Designing a minibinder against a GGDEF domain from Nostoc

The target is a GGDEF domain-containing protein from an unclassified Nostoc, and the sequence used here may be only one domain of it. GGDEF domains are best known as the enzymes that make the bacterial messenger cyclic di-GMP.

Target sequence: MQLGIILSKLFPKEAAPNFIWYLIEQSQLHEKLFAAKEELQRLTTLVTIDFLTQVANRRRFEEYIHQEWRRMARLQQPLSLVLLDVDFFKFYNDTYGHQAGDRALIEISKAIKNIVQRPADLVARYGGEKFVVILPDTDELGATKIAERICFAVRSKILIG

The site combines a strand with the helices around it. The strand, Leu79 to Asp87, offers leucines and valines and an open backbone edge. On one side lies a helix carrying Ile65, His66, Trp69 and Arg70. On the other lies a helix running from Glu140 to Arg155, with acidic Glu140 and Glu148 among smaller residues such as Ala143, Ala147 and Cys151.

The binder is a minibinder of 89 residues.

Starting design: MRRRRLFLLPLVLTVQEANGSDEEFDLAFDLAEIAFDRYMAARREGRPFDAEKGFEKLREKYGDRLPEGATLSVDEEAEAEAEAEAEAE

Folding the sequences together gives this model.
């Protein structure tokens, strides 16, 4: 509900005090600001999200990894990455078609996201069949356990073909 | 024929002390990718390849330009389970 619209209907400009017109202008500025923020968010999604899998794309990964690297340096904490590659993915596409390959990538990305849930973690599609997970404040043992869980989840969900 | 299981293979890069420049981290990541690509290629050819030793050889070559404590690891349990399932079929 727009306060400025309501006030302008109740107080015609000829009869309204100056503070009423001030409130109308403030309401209209808030509406324009909200619309601009919505458009900015839409554009940001277009450049940071992989359209197929809906995880972060390579651009977002590049920005976030350097941000977290510097943050971990300041906090004196370990940083781990899990690099992931789909074995024989080109052969799979050649055998079953690219639509089947796209569905597999979508399912793999969902399986990764279900395991990687901490707010500071990032899942990204870095290439065609390559994914990467950023795990701030995570040592080798912790990252290996996450990698194991991811790979097990993907094997458990293979229904492709 | 019925489908092969789709295998997702992992490589873990860990830096215990994040105390280097962005350039040092980028080099470590690039070398990890090289080691991973070599591992994947060897696997497809049925040849053994130790990604951790491959990364260590690259680290020796680039020593001063890498963050201290950068390590690579492979999830041996997932790899062993995938191979066991393939042989059982």

Its first strand, residues 8 to 15, pairs with the target's strand through backbone hydrogen bonds from Leu9, Leu11, Leu13 and Val15. Its first helix, from Asp22 to about Arg44, lies over Trp69, the strand and Tyr126, while Thr71, Ser73 and the start of the last helix sit near Glu140 and Glu148. The structures are models, and every verdict on binding below is a reading of predicted interface quality, with no experiment behind it.

The first variant changes proline 10 to methionine and leucine 13 to valine, both in the binder's first strand. It is expected to be a weaker binder, so the baseline stays as it was. Pro10 sits against the target's Ala147 and Cys151. Met10 reaches more of the surface, adding Val82, Leu84 and Ile150, while residue 13 keeps its backbone pairing with Leu81 either way. Nearby, though, Leu6 loses Ile158, Phe7 loses Arg155 and Leu8 loses Asp85. The longer side chain at 10 may disturb these neighbors, but the two mutations are not separated.

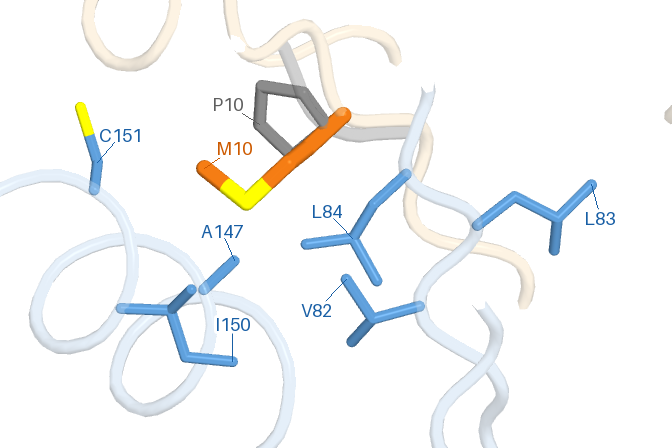
Proline 10 to methionine, with the old side chain in gray, the new one in orange and the target's Val82, Leu83, Leu84, Ala147, Ile150 and Cys151 in blue. Only one of the repeated predictions is pictured each time, with dashes for its possible hydrogen bonds; the discussion ignores those that don't recur across predictions.

The next variant carries valine 12 to alanine, in the same strand, and glutamate 33 to arginine, in the first helix. Predicted binding is about the same, and neither mutation is kept. Val12 rests on the target's Ala143, whereas Ala12 makes only light contact with Leu81, Val82 and Ala143. At 33, both the acidic and the basic side chain lie against Tyr126. That contact probably depends little on the sign of the charge, since Tyr126 is aromatic and uncharged.

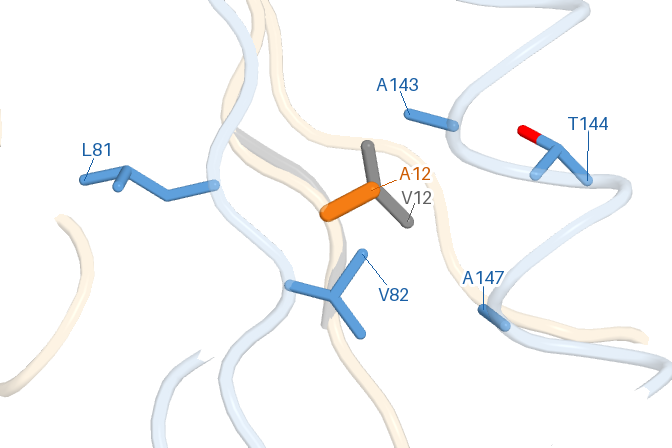
Valine 12 to alanine, near the target's Leu81, Val82, Ala143, Thr144 and Ala147.

Two mutations in the first helix follow: aspartate 22 to tyrosine and phenylalanine 36 to leucine. Here the predicted effect is negative, and the baseline is unchanged. Asp22 pairs its negative charge with the target's Arg70 and touches His66; Tyr22 gives up the salt bridge and lies on His66 and Trp69 instead. Phe36 covers Leu83, Leu84 and Asp85, and Leu36 no longer reaches Leu84. The smaller side chain at 36 may leave the greasy strand less well covered, though the change at 22 could also contribute.

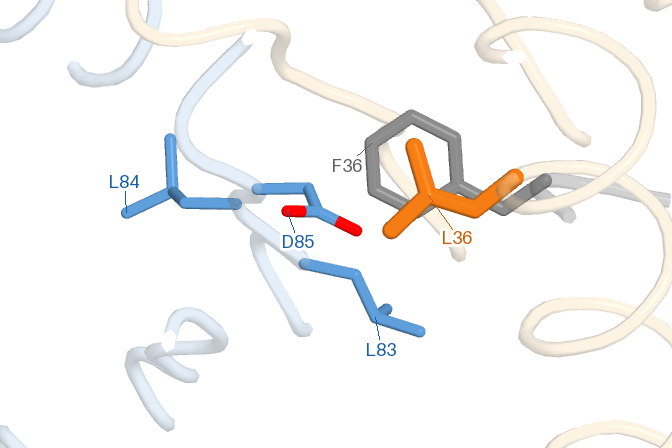
Phenylalanine 36 to leucine, facing the target's Leu83, Leu84 and Asp85.

In the loop between the binder's first strand and first helix, glutamine 16 becomes proline and alanine 18 becomes proline. This variant is expected to be a stronger binder, and both prolines are carried forward into a new baseline. Residue 16 has only slight contact with the target before and after. Ala18 already sits on Trp69, Met72 and Ala73, and Pro18 keeps all three while adding Gln77 and Pro78. The backbone hydrogen bond from Gly20 to Trp69 disappears, as does Ser73's contact with Glu140. A plausible reason for the gain is the larger nonpolar surface at 18 against Trp69 and its neighbors, but the prolines are tested only as a pair.

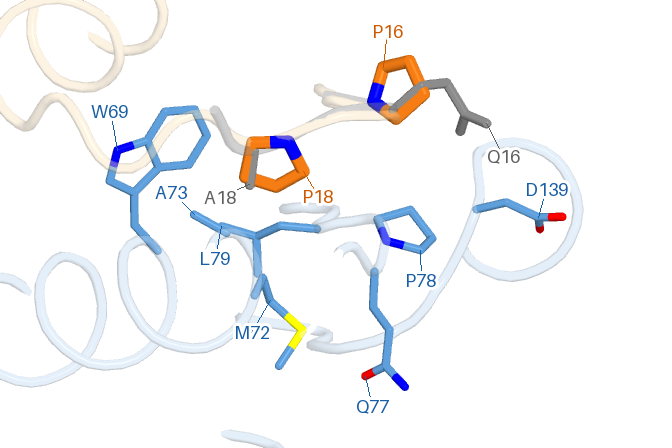
Glutamine 16 to proline and alanine 18 to proline, beside the target's Trp69, Met72, Ala73, Gln77, Pro78, Leu79 and Asp139.

Against that baseline, a variant takes phenylalanine 7 to arginine, just before the first strand, and asparagine 19 to arginine, in the loop after it. There is no real change in predicted binding, and the baseline stands. The backbone of residue 7 stays hydrogen-bonded to the target's Asp87 in both versions. What changes is the side chain: Phe7 lies against Arg155, while Arg7 brings a second positive charge close to it. Arg19, like Asn19, only grazes Trp69 and Ala73. The retained backbone pairing may be what makes position 7 tolerant.

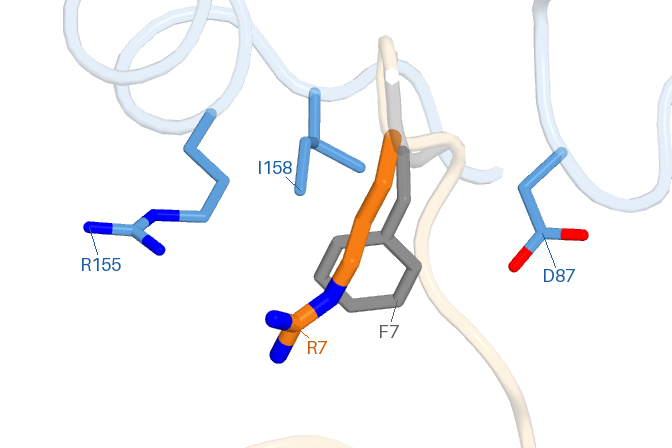
Phenylalanine 7 to arginine, near the target's Asp87, Arg155 and Ile158.

The following variant has glutamate 33 to methionine and arginine 44 to tyrosine, both on the first helix. It is predicted to bind about as well as the baseline, which is retained. Glu33 hydrogen-bonds to the target's Tyr126 and lies against it; Met33 loses the hydrogen bond but touches Leu83, Tyr126 and Lys130. Arg44 has a salt bridge with Glu129, which Tyr44 exchanges for packing on Phe88 and a hydrogen bond from its side chain to that residue's backbone. Polar contacts are traded for nonpolar ones and the reverse, which may be why little changes overall.

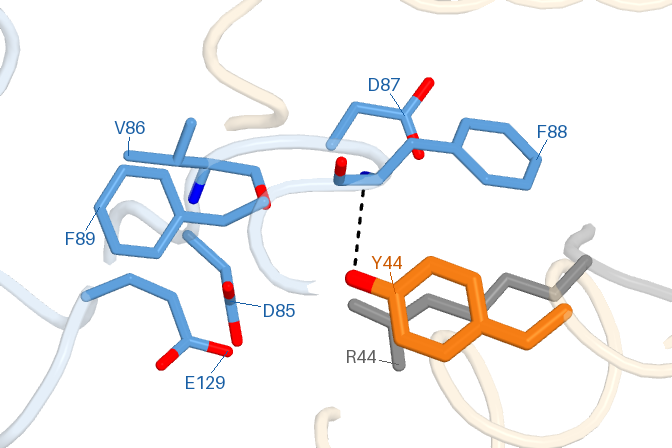
Arginine 44 to tyrosine, among the target's Asp85, Val86, Asp87, Phe88, Phe89 and Glu129.

Valine 15 to alanine, at the end of the first strand, is then combined with glycine 20 to glutamate, in the loop. Predicted binding holds level, and neither change is adopted. Ala15 still touches the target's Trp69 and keeps the backbone pairing with Leu79, just as Val15 does. Glu20 has slight contact with Ala73 alone, where Gly20 also brushes Trp69 and Arg70. Neighboring Asn19 gains hydrogen bonds to Trp69, which may offset what is lost.

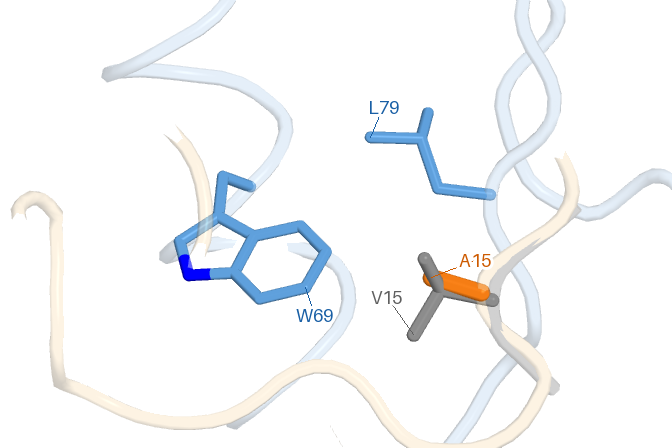
Valine 15 to alanine, by the target's Trp69 and Leu79.

Phenylalanine 36 to tyrosine and aspartate 37 to arginine come next, side by side in the first helix. The predicted effect is neutral, so the baseline is left alone. Tyr36 holds the same contacts as Phe36 with the target's Leu83, Leu84 and Asp85, and its side chain adds a hydrogen bond to the backbone of Asp85. Asp37 has a salt bridge with Lys130 but also sits close to the like-charged Asp85. Arg37 settles on nothing in particular, as might be expected of a positive charge placed near a lysine.

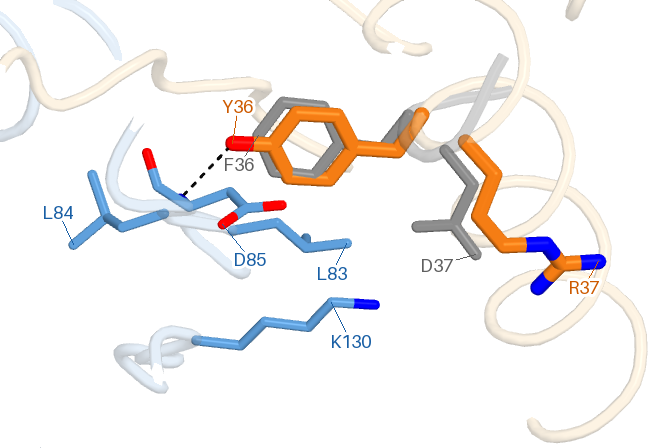
Phenylalanine 36 to tyrosine and aspartate 37 to arginine, by the target's Leu83, Leu84, Asp85 and Lys130.

Another variant pairs aspartate 22 to glutamate with aspartate 26 to leucine, one turn apart at the start of the first helix. The result is a predicted loss, and the baseline remains. Glu22 keeps the salt bridge with the target's Arg70 and adds a hydrogen bond to His66 and contact with Trp69. Leu26 still touches His66 but cannot make the hydrogen bond that Asp26 makes, and Ser21 loses its backbone hydrogen bond to Trp69. Since the contacts at 22 look intact, the missing polar partner for His66 is the likelier cause, though the pair leaves this open.

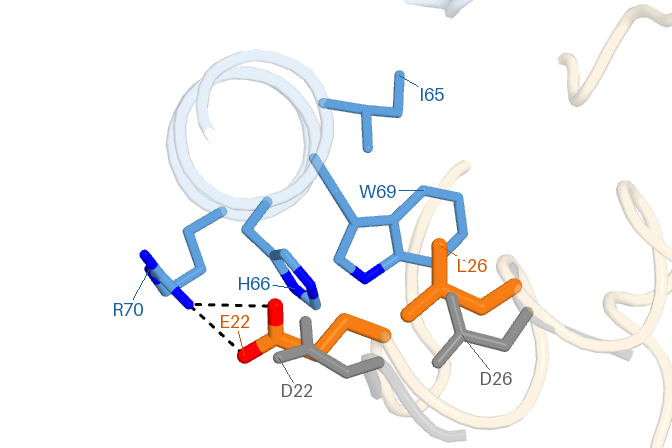
Aspartate 22 to glutamate and aspartate 26 to leucine, facing the target's Ile65, His66, Trp69 and Arg70.

Attention moves to the far side of the interface, with serine 73 to arginine in the second strand and aspartate 75 to proline at the start of the last helix. This variant shows a predicted gain, and both mutations join the baseline. Ser73 only brushes the target's Glu140 and Thr144, while Arg73 forms a salt bridge with Glu140. Asp75 holds its negative charge close to that of Glu148; Pro75 removes the charge and rests on Thr144 and Glu148. A better charge match with this acidic patch is the simplest explanation, but how much each mutation contributes is unknown.

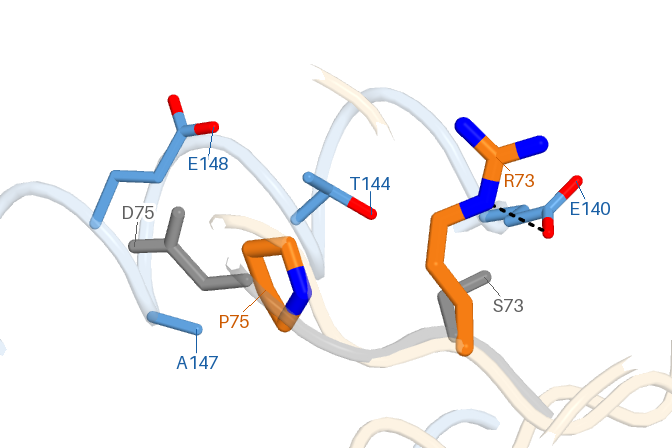
Serine 73 to arginine and aspartate 75 to proline, beside the target's Glu140, Thr144, Ala147 and Glu148.

With Arg73 and Pro75 in place, glutamate 77 to lysine and alanine 78 to valine are tried in the last helix. Predicted binding is essentially unchanged, and the baseline is not updated. Neither original residue has a lasting contact with the target. Lys77 comes to lie on Glu148, and Val78 touches Glu148 and Cys151. The contacts increase and the charge at 77 now suits Glu148, yet no gain follows, and the model does not show why.

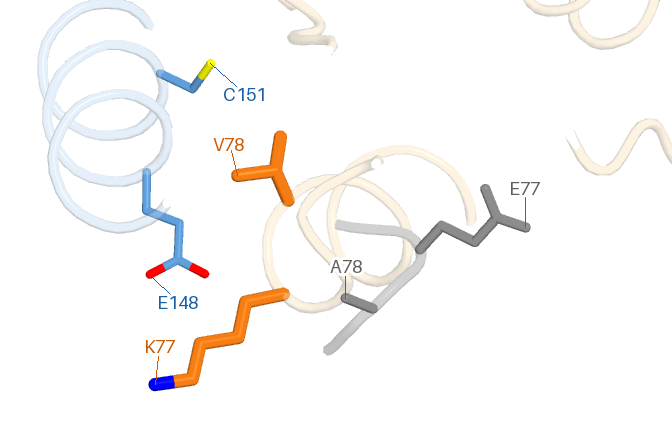
Glutamate 77 to lysine and alanine 78 to valine, near the target's Glu148 and Cys151, with the old binder laid onto the new pose.

Lysine at 77 appears again, this time with proline 10 to alanine in the first strand. This variant is also predicted to bind about as well as the baseline, and neither mutation is taken up. Pro10 rests on the target's Cys151, while Ala10 has only faint contact with Cys151 and its surroundings. Lys77 again lies on Glu148. Position 10 seems to contribute little through its side chain, so a small residue there may cost little.

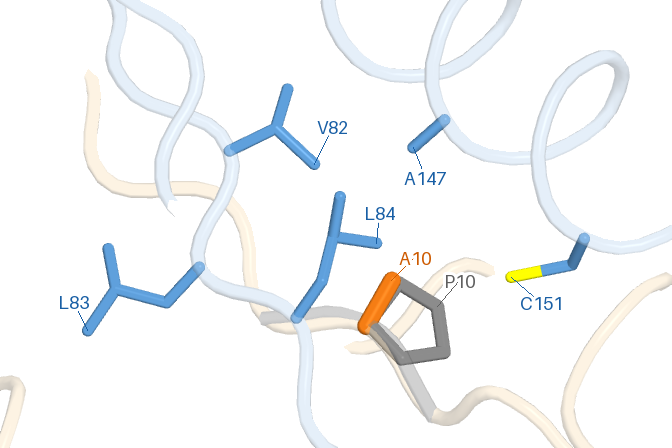
Proline 10 to alanine, near the target's Val82, Leu83, Leu84, Ala147 and Cys151.

Leucine 6 to valine, ahead of the first strand, and valine 15 to isoleucine, at its end, make up the next variant. Its predicted strength matches the baseline, which stays. Leu6 sits on the target's Val86 and Tyr92; the shorter Val6 touches Ile108 instead. Ile15 reproduces the contacts of Val15, on Trp69 and through the backbone to Leu79. Thr71 loses its hydrogen bond to Glu140. One nonpolar side chain replaces another at both positions, which fits the small effect.

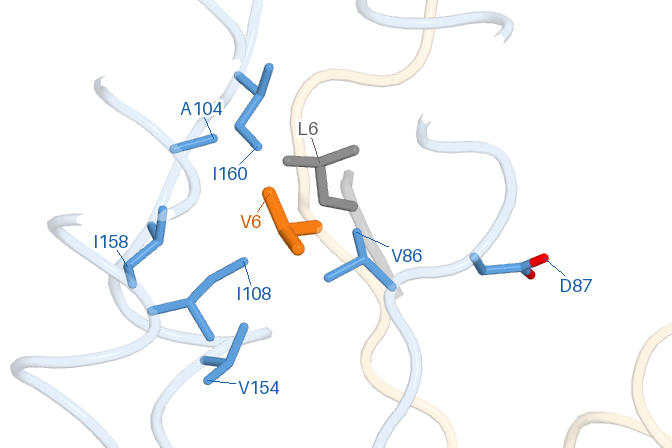
Leucine 6 to valine, among the target's Val86, Asp87, Ala104, Ile108, Val154, Ile158 and Ile160.

A further variant changes arginine 4 to histidine, near the binder's start, and aspartate 22 to threonine, in the first helix. No shift in predicted binding results, and the baseline holds. Arg4 lies on the target's Tyr96 and pairs with Leu159 through its backbone; His4 loses the pairing and only skims Tyr96 and Ile160. Thr22 gives up the salt bridge with Arg70 but stays in contact with His66, Trp69 and Arg70. That retained contact may make up for the lost charge pair.

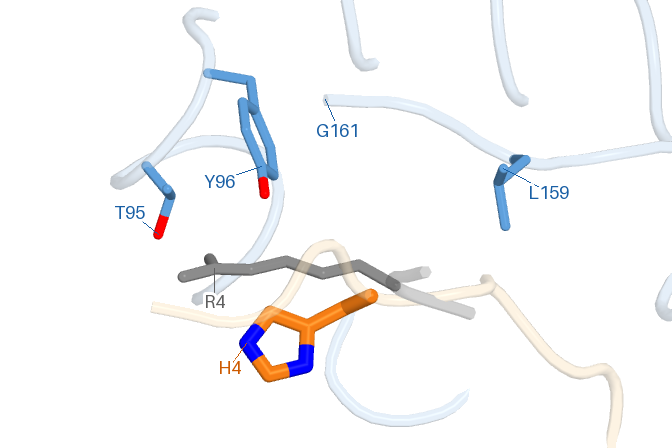
Arginine 4 to histidine, by the target's Thr95, Tyr96, Leu159 and Gly161.

Phenylalanine 25 to leucine, in the first helix, is tested with glutamate 79 to serine, in the last. Predicted binding again comes out level, and the baseline is kept. Phe25 covers the target's Ile65, Trp69 and Leu81. Leu25 keeps Ile65 and Trp69, picks up His66 and lets go of Leu81, which the binder's Leu13 now touches. Residue 79 has no lasting contact in either form. Leucine is probably nonpolar and large enough to serve at 25.

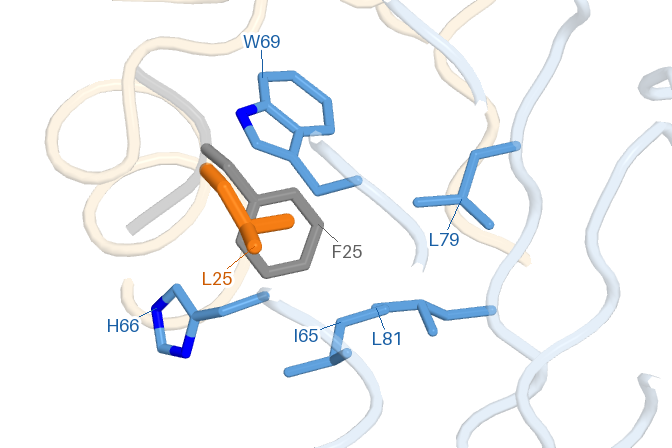
Phenylalanine 25 to leucine, facing the target's Ile65, His66, Trp69, Leu79 and Leu81.

Leucine 13 to phenylalanine, in the first strand, is joined by glutamate 76 to lysine, in the last helix. The variant is rated on a par with the baseline, and neither mutation is carried forward. Residue 13 pairs with the target's Leu81 through its backbone in both versions, so the larger ring adds no lasting contact. Lys76 only grazes Glu148, where Glu76 has no lasting contact at all. With so little altered at either position, a flat result is unsurprising.

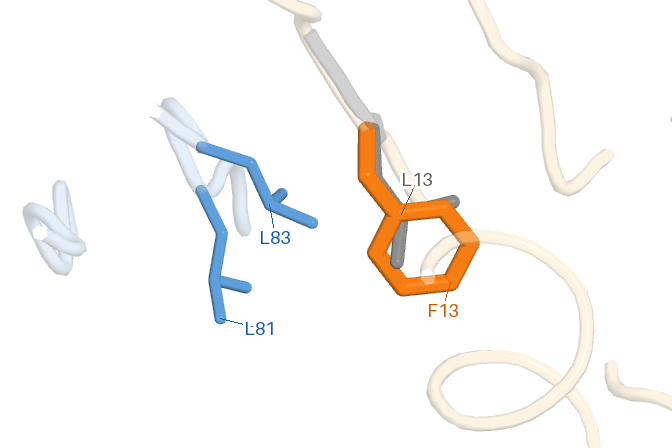
Leucine 13 to phenylalanine, near the target's Leu81 and Leu83.

The overall best is therefore the design with Pro16, Pro18, Arg73 and Pro75, which is expected to be a far stronger binder than the starting design.

Final design: MRRRRLFLLPLVLTVPEPNGSDEEFDLAFDLAEIAFDRYMAARREGRPFDAEKGFEKLREKYGDRLPEGATLRVPEEAEAEAEAEAEAE

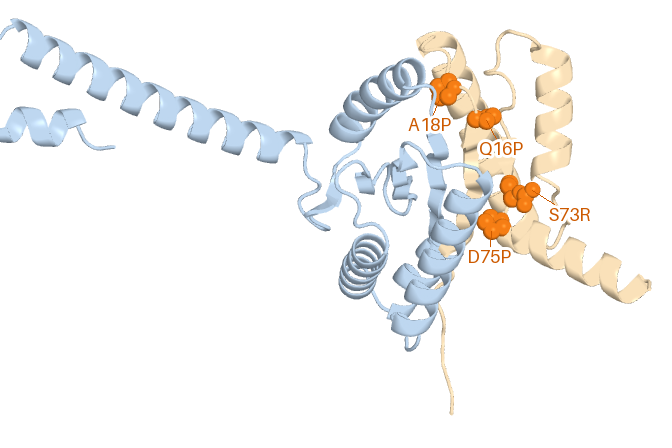
The whole final complex, with the target in pale blue, the binder in pale orange and the side chains that differ from the start as orange spheres.

What the predictions favor for this target is, first, a strand that pairs with Leu79 to Asp87. Backbone hydrogen bonds do much of that work, so the side chains at 7, 13 and 15 can vary with little predicted effect. Position 10 tolerates alanine, but methionine appears in a weaker variant and is best avoided.

Over the leucine-rich strand, position 36 favors a large aromatic side chain: phenylalanine and tyrosine hold up, while leucine appears in a weaker variant. Position 25 needs a sizeable nonpolar residue and accepts leucine. Facing Trp69, proline at 18 is favored, though it is tested only alongside proline at 16. Near His66, keeping aspartate at 26 is the cautious choice, because leucine there coincides with a predicted loss. Position 22 is less strict: aspartate pairs with Arg70, yet threonine is tolerated.

Along the helix bearing Glu140 and Glu148, the predictions favor a positive charge at 73 and no negative charge at 75, with the caveat that these two changes come together. More positive charge is not automatically better, since lysine at 76 or 77 brings no predicted gain. Extra contacts alone are also a poor guide, as methionine 10 shows. Leu8, Phe29, Met40 and Arg43 make sensible contacts in the model but are never varied, so their importance remains an open question.